Biochemist: The target is a DUF3846 domain-containing protein from Micrococcaceae.

Target sequence: MIRKCIALVVPARLGEDVTARSLDVRYGTLQALYGPRDCIVRGDWQAYLRADNGGNLGPNLRAMQLLHETGLYLPEVAGNALFLGSTEHGWATDAPEHLIRLAERLFDMRLVAVELV

Starting minibinder: MTREETLEMVRKLLRKAEKISAKQIKKEIKEILKHLGEETAYLKKAVEKNWEAEPNLNPKELIMFAEFLKEMLA

Computed backbone of the complex, before any changes:
């Protein structure tokens, strides 16, 4: 059964928009879309970062900014980044409002919801 | 050049970015990158790799490099 959550999607390519969109978050599906798991958990949210750096995508400047604002100092974040909420048991859930609002402030944008529910 | 002086260069660029050409924005970003030191070399590398991957950025996208530097240097 497909399980969808609202994810904050931060593309590595600056020409692609940051979005809030509904994604199937079953673990195997996320790993197939984003390559080997490189998951960071921070309280009520978690981030999926591409561990192999994609090779064809440069550093993700916006993901680096977002992580930096949360107090996480990663010197290199490459490839597309996906941010989700985290339940107390570590399950993916909707991205928390505070993370969405942070991205809107950092990137001076209103996030476009695509394929809600 | 100090980190604070470099950050001020970035702030000045951002204040005028809407009034100058993409060519001038690019030139000023390159000048700012020259002043990054050893502790901030990873920021220079990140910008340069992005530029190599997307060499034809428009002015709005070039401003994103400056915004990145501002946030990371602050």
């Amino acid at each position: 059964m497909i399980r969808k959550c609202i994810a904050l999607v931060v593309p590595a390519r600056l020409g692609e928009d940051v979005t809030a969109r509904s994604l199937d978050v079953r673990y195997g599906t996320l790993q197939a879309l984003y390559g080997p798991r490189d998951c960071i958990v921070r309280g009520d949210w978690q981030a999926y970062l591409r561990a192999d750096n994609g090779g064809n995508l440069g550093p993700n400047l916006r993901a680096m900014q977002l992580l930096h604002e949360t107090g996480l100092y990663l010197p290199e974040v490459a490839g597309n980044a996906l941010f989700l909420g985290s339940t107390e048991h570590g399950w993916a859930t909707d991205a928390p409002e505070h993370l969405i609002r942070l991205a809107e402030r950092l990137f001076d944008m209103r996030l476009v919801a695509v394929e809600l529910v | 050049m100090t980190r604070e002086e470099t950050l001020e260069m970035v702030r000045k660029l951002l204040r005028k970015a809407e009034k100058i050409s993409a060519k001038q924005i690019k030139k000023e970003i390159k000048e700012i990158l020259k002043h990054l030191g050893e502790e901030t070399a990873y920021l220079k590398k990140a910008v340069e790799k992005n530029w190599e991957a997307e060499p034809n950025l428009n002015p709005k996208e070039l401003i994103m490099f400056a915004e990145f530097l501002k946030e990371m240097l602050a």

Structural biologist: All structures and binding changes here are computed predictions, not laboratory measurements.

Biochemist: What happens with Y42F and F68H together?

Structural biologist: The binder's Y42, on helix 3, rests against target M64 and P75, while F68, on helix 4, lies across target L61, M64 and Q65. Predicted binding is greatly reduced, so the start remains our reference. The mutant has no reliable placement on the target. Losing the tyrosine hydroxyl or putting a more polar ring at 68 could each be responsible.

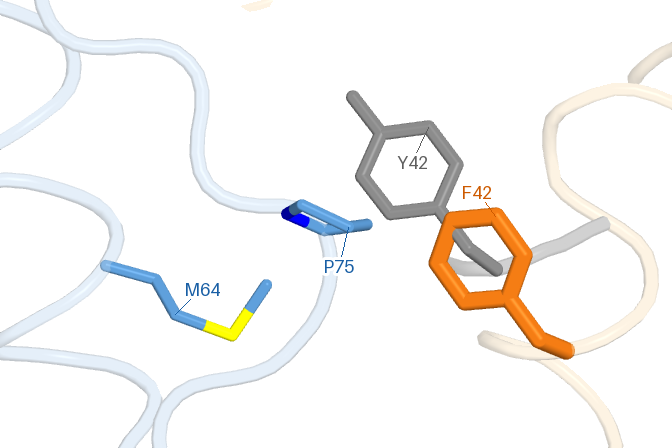
Y42F overlaid on the reference pose, with the old side chain gray, the new one orange, and target M64 and P75 blue. Here and below, any dashes link polar atoms that lie close in one sampled model; only those that persist from model to model count as bonds in the text.

Biochemist: And A53N with K70A?

Structural biologist: Neither A53 on helix 3 nor K70 on helix 4 touches the target consistently. The mutant comes out ahead in the prediction and becomes the reference. N53 grazes the target loop at N56, L57 and G58, while A70 makes no lasting contact. An amide may suit that loop's backbone, but neither mutation can take the credit alone.

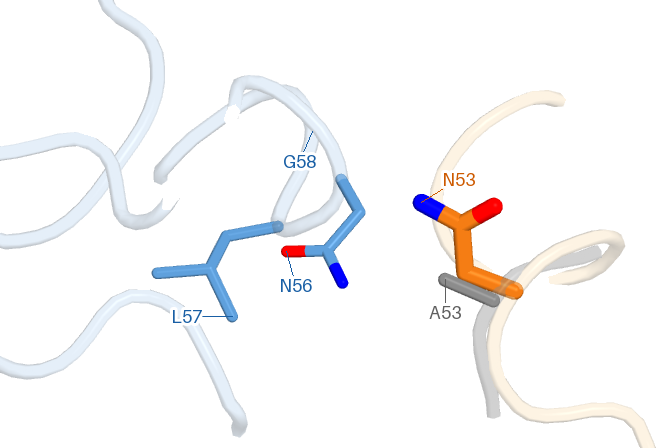
A53N beside target N56, L57 and G58.

Biochemist: How about E54D and F65V?

Structural biologist: E54, in a binder loop, leans on target R13 and forms a salt bridge with it. F65, on helix 4, meets target L14 and L61. Predicted binding is improved, and both mutations carry forward. D54 keeps the bridge, V65 only brushes the leucines, and binder N50 loses its hydrogen bond to the backbone of target P59. Smaller side chains may fit more easily, though the contacts don't explain the gain.

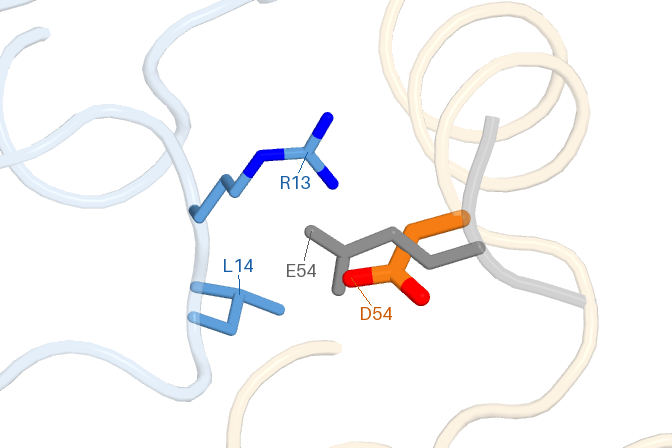
E54D with target R13 and L14.

Biochemist: What does E61Y do on its own?

Structural biologist: In the reference, E61 on helix 4 sits against target L14 and G15 and hydrogen-bonds to the G15 backbone. Tyrosine is predicted to impair binding severely, so E61 stays. No dependable pose emerges; perhaps a bulky, rigid ring cannot fit so close to the target loop.

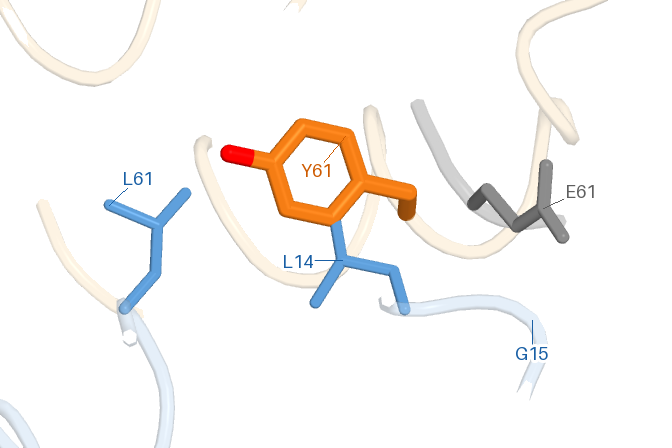
E61Y overlaid on the reference pose, near target L14, G15 and L61.

Biochemist: What about L57F with F68V?

Structural biologist: The binder's loop residue L57 skims target L14, and F68 covers target L61, M64 and Q65. This pair falls far behind in the prediction and is dropped. Its placement is too uncertain to read contacts from. Valine may be too short to cover the target helix as the ring does, although L57F could also contribute.

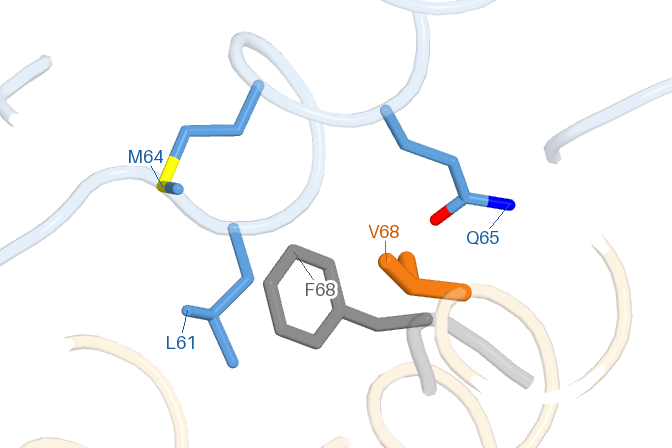
F68V overlaid on the reference pose, facing target L61, M64 and Q65.

Biochemist: And N50W with M64W?

Structural biologist: N50, on helix 3, touches target L61, and the binder's M64, on helix 4, touches target L14. Predicted binding is sharply reduced, and the reference stands. The binder shifts, with W50 on target P59 and W64 on target L14 and G15. Binder K49 gains a salt bridge to target E76, but D54 loses its bridge to target R13, and Y42 leaves target P75 for H68. The added bulk probably forces a poorer fit.

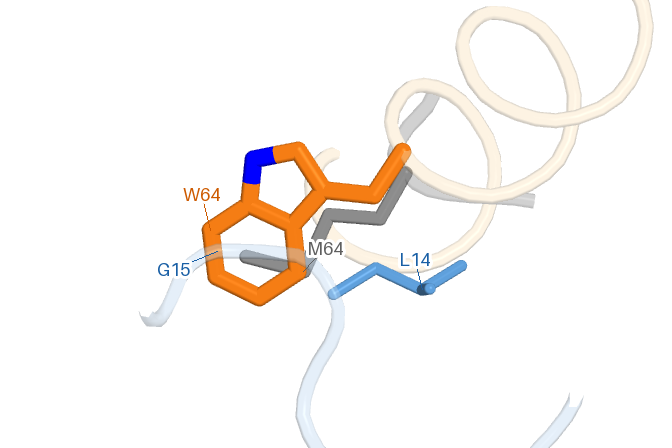
M64W near target L14 and G15, with the old binder overlaid on the new pose.

Biochemist: How does E71T fare?

Structural biologist: E71, on helix 4, contacts target Q65 and lies near the negative charge of target E69. Threonine is predicted to improve binding, giving a new reference. T71 nestles against both residues and hydrogen-bonds to Q65, with a backbone hydrogen bond to target H68 as well. The likely benefit is that a small neutral partner replaces a repelling charge.

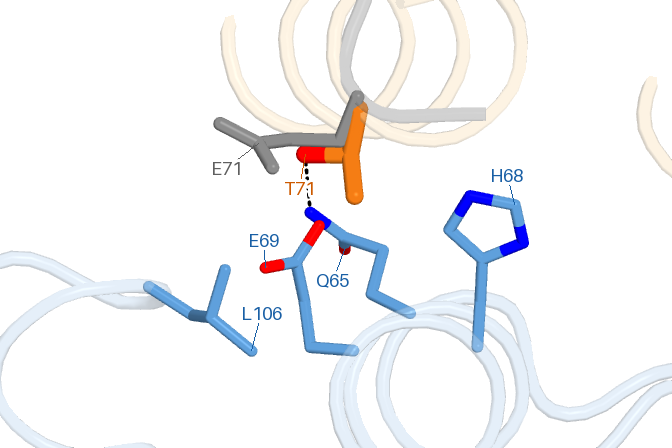
E71T among target Q65, H68, E69 and L106.

Biochemist: What comes of N53A and M64Q?

Structural biologist: N53 now hydrogen-bonds to the backbone of target L57, and binder M64 rests on target L14. Predicted binding is essentially unchanged, so the reference holds. A53 only grazes target N56, L57 and G58, and Q64 lightly meets target L14, R62 and Q65. Neither original contact seems essential.

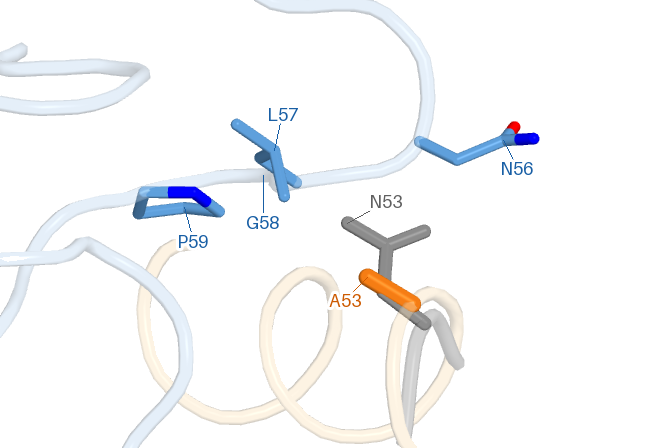
N53A beside target N56, L57, G58 and P59.

Biochemist: And K45H with N50Y?

Structural biologist: K45, on helix 3, has no consistent partner, while N50 touches target L61. The mutant comes out about level in the prediction and isn't kept. H45 also lacks a partner, but Y50 reaches target L14, P59 and L61 and hydrogen-bonds to the L14 backbone. Binder N53 gains a backbone hydrogen bond to target R13, while A46 loses target P59. The gains and losses may cancel.

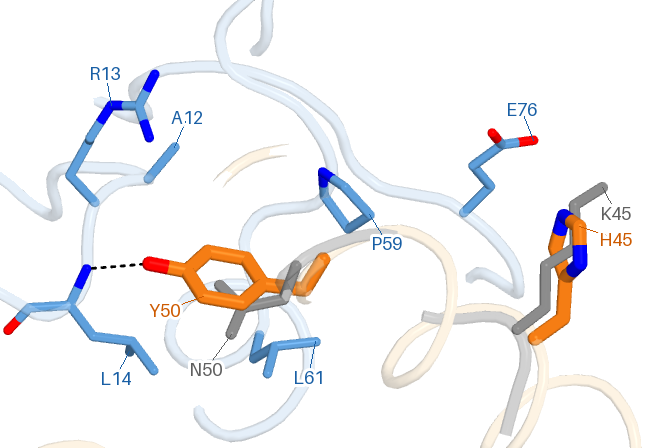
N50Y and K45H, with target residues including R13, L14, P59 and L61.

Biochemist: What if E61D accompanies F68H?

Structural biologist: E61 touches target L14 and bonds to the G15 backbone; F68 spans target L61, M64 and Q65. Predicted binding is much reduced, and neither mutation is retained. The shorter D61 keeps L14 but loses the hydrogen bond. Binder H68 keeps the ring's partners and bonds to the backbone of target L61, while binder M64 trades target L14 for F107. Both mutants containing F68H fare badly, suggesting this patch prefers a nonpolar ring, but neither isolates it.

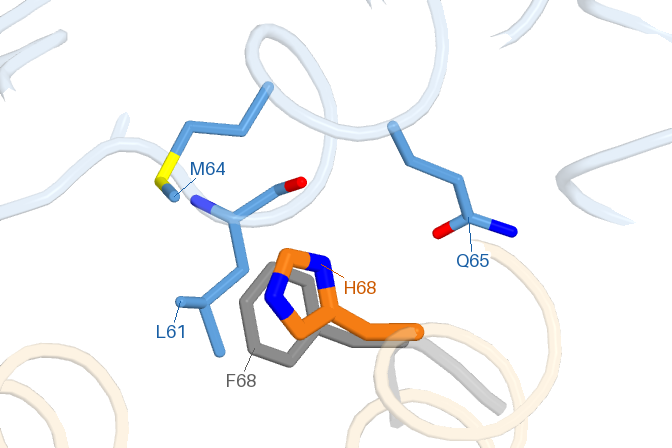
F68H against target L61, M64 and Q65.

Biochemist: How about W51F and D54E?

Structural biologist: W51, on helix 3, makes no regular target contact, and D54 pairs with target R13. The prediction hardly moves, so the reference stays. F51 likewise has no partner. E54 leans on R13 and hydrogen-bonds to the backbone of target L14 in place of the salt bridge, and binder V65 settles onto target L61. Either acid appears workable here.

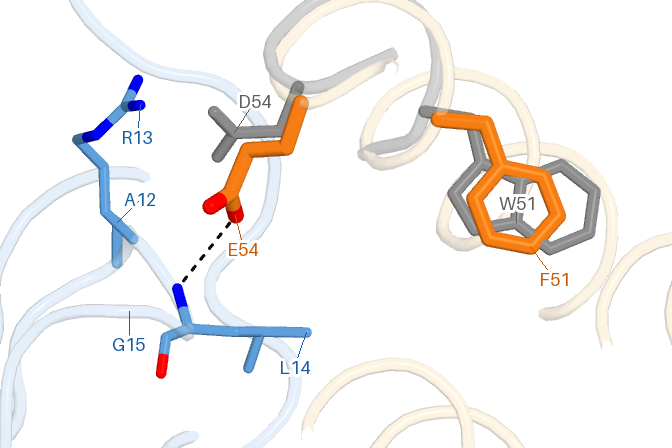
D54E and W51F, with target A12, R13, L14 and G15.

Biochemist: What does N53A do alone?

Structural biologist: It removes the amide that bonds to the backbone of target L57. Predicted binding is about the same, and N53 remains. Alanine just brushes target R13 and L57. That hydrogen bond seems worth little, which cautions against attributing the earlier gain to A53N alone.

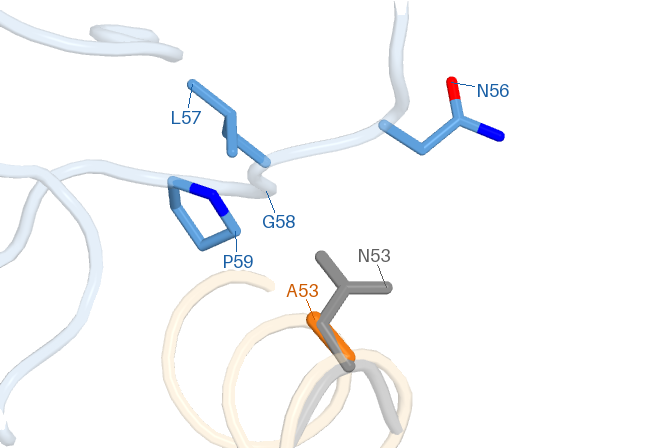
N53A alongside target N56, L57, G58 and P59.

Biochemist: And N53A together with R3Q?

Structural biologist: R3, on helix 1, has no stable target contact, while N53 has its bond to target L57. This mutant roughly ties with the reference in the prediction and isn't adopted. Q3 finds no partner, and A53 again skims target R13 and L57. Position 3 probably contributes little to the interface.

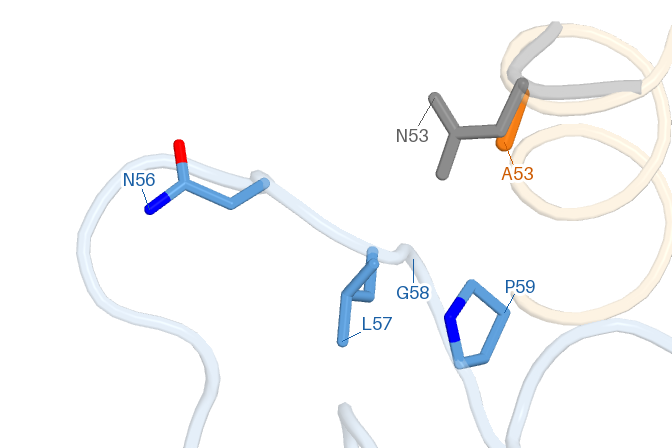
N53A near the target loop from N56 to P59.

Biochemist: What about A46S and N53D?

Structural biologist: A46, on helix 3, sits against target P59 and M64, and N53 bonds to target L57. Predicted binding is effectively unchanged, leaving the reference in place. S46 lightly touches target P59, L61, M64 and P75, and D53 grazes target R13, G58 and P59. Serine is presumably small enough to stand in for alanine.

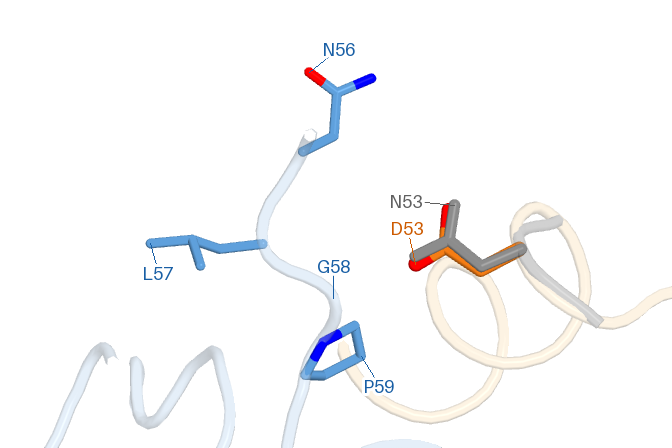
N53D beside target N56, L57, G58 and P59.

Biochemist: How does A46D compare with the reference?

Structural biologist: It replaces the methyl group facing target P59 and M64. The mutant comes out far behind in the prediction and is set aside. There is no trustworthy pose, but burying a carboxylate against nonpolar residues is probably costly, and target E76 nearby may repel it.

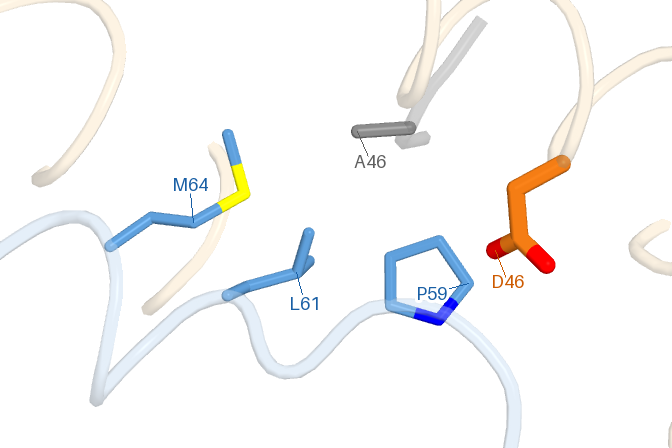
A46D overlaid on the reference pose, by target P59, L61 and M64.

Biochemist: And A46I with E61K?

Structural biologist: A46 meets target P59 and M64; E61 meets target L14 and the G15 backbone. Predicted binding holds roughly steady, and the reference is retained. I46 keeps alanine's partners and adds target E76, while K61 keeps L14 without the hydrogen bond. Binder K49 gains a salt bridge to E76 as D54 loses its own to target R13. Position 46 apparently accepts a larger hydrophobe, and 61 need not be acidic, at least in this pairing.

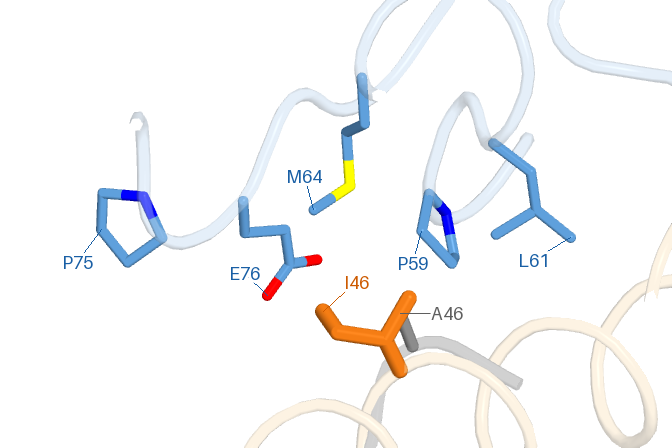
A46I among target P59, L61, M64, P75 and E76.

Biochemist: What happens with F68D?

Structural biologist: F68 is the ring lying over target L61, M64 and Q65. Aspartate is predicted to impair binding heavily, so phenylalanine stays. The mutant cannot be placed with confidence. A short, charged group likely suits this largely hydrophobic patch poorly, and here the loss traces to position 68 alone.

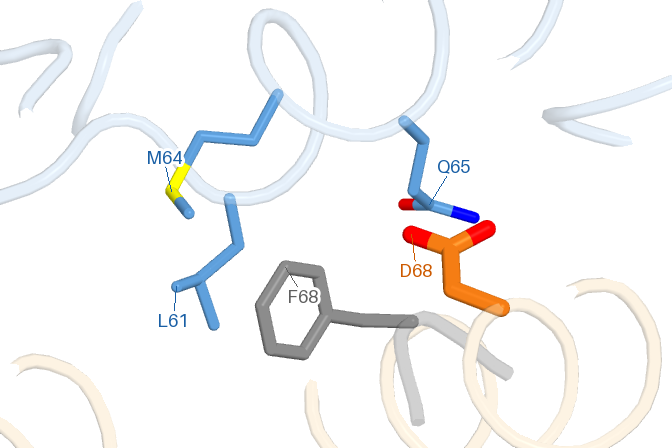
F68D overlaid on the reference pose, against target L61, M64 and Q65.

Biochemist: How about M64L and M72R?

Structural biologist: Binder M64 contacts target L14, and M72, on helix 4, contacts target M64 and H68. Predicted binding is greatly reduced, and both are discarded. L64 meets target F107 instead. R72 still touches target M64 and hydrogen-bonds to its backbone and that of target L74, but leaves H68. Binder Y42 and A46 both lose target M64, and F68 loses target Q65. Arginine may disturb the hydrophobic cluster, though its effect can't be separated from that of M64L.

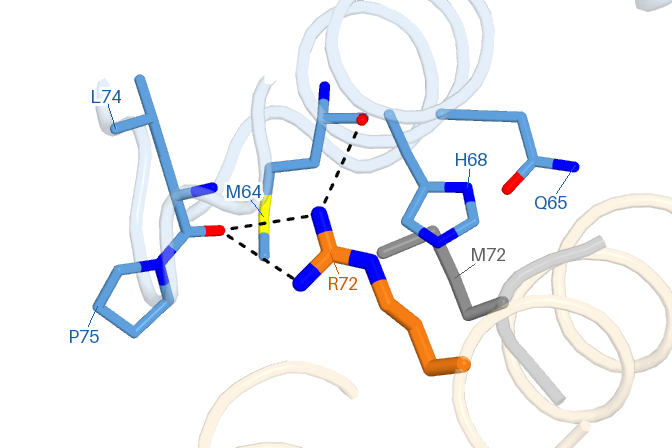
M72R with target M64, Q65, H68, L74 and P75.

Biochemist: Which design is best overall?

Structural biologist: The one carrying A53N, E54D, F65V, K70A and E71T. It comes out far ahead of the start in the prediction, with a confidently modelled interface.

Its sequence: MTREETLEMVRKLLRKAEKISAKQIKKEIKEILKHLGEETAYLKKAVEKNWENDPNLNPKELIMVAEFLATMLA

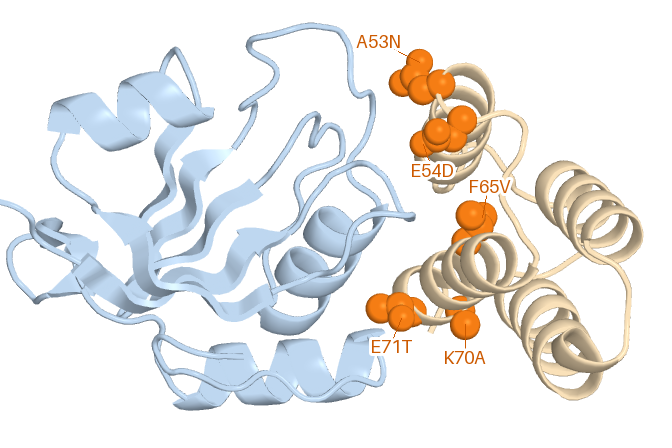
The whole final complex, with the target pale blue, the binder pale orange, and side chains that differ from the start as orange spheres.

Biochemist: So what does this target want from a binder?

Structural biologist: The predictions favor nonpolar cover over target P59, L61, M64 and P75, supplied by binder Y42, A46, F68 and M72. The case is strongest for phenylalanine at 68, since every mutant replacing it falls far behind. Position 46 accepts uncharged alanine, serine or isoleucine, while the support for Y42 and M72 comes only from paired mutations.

Around that core, they favor a small, neutral hydrogen-bonding residue at 71, facing target Q65 and E69. Along the target's R13 to G15 loop, either acid serves at binder position 54, and a long, flexible side chain seems to suit 61. Position 53 is permissive.

The predictions argue against aspartate at 46 or 68, a negative charge beside target E69, tyrosine at 61, and paired tryptophans at 50 and 64. They favor preserving the hydrophobic packing over adding hydrogen bonds at its expense.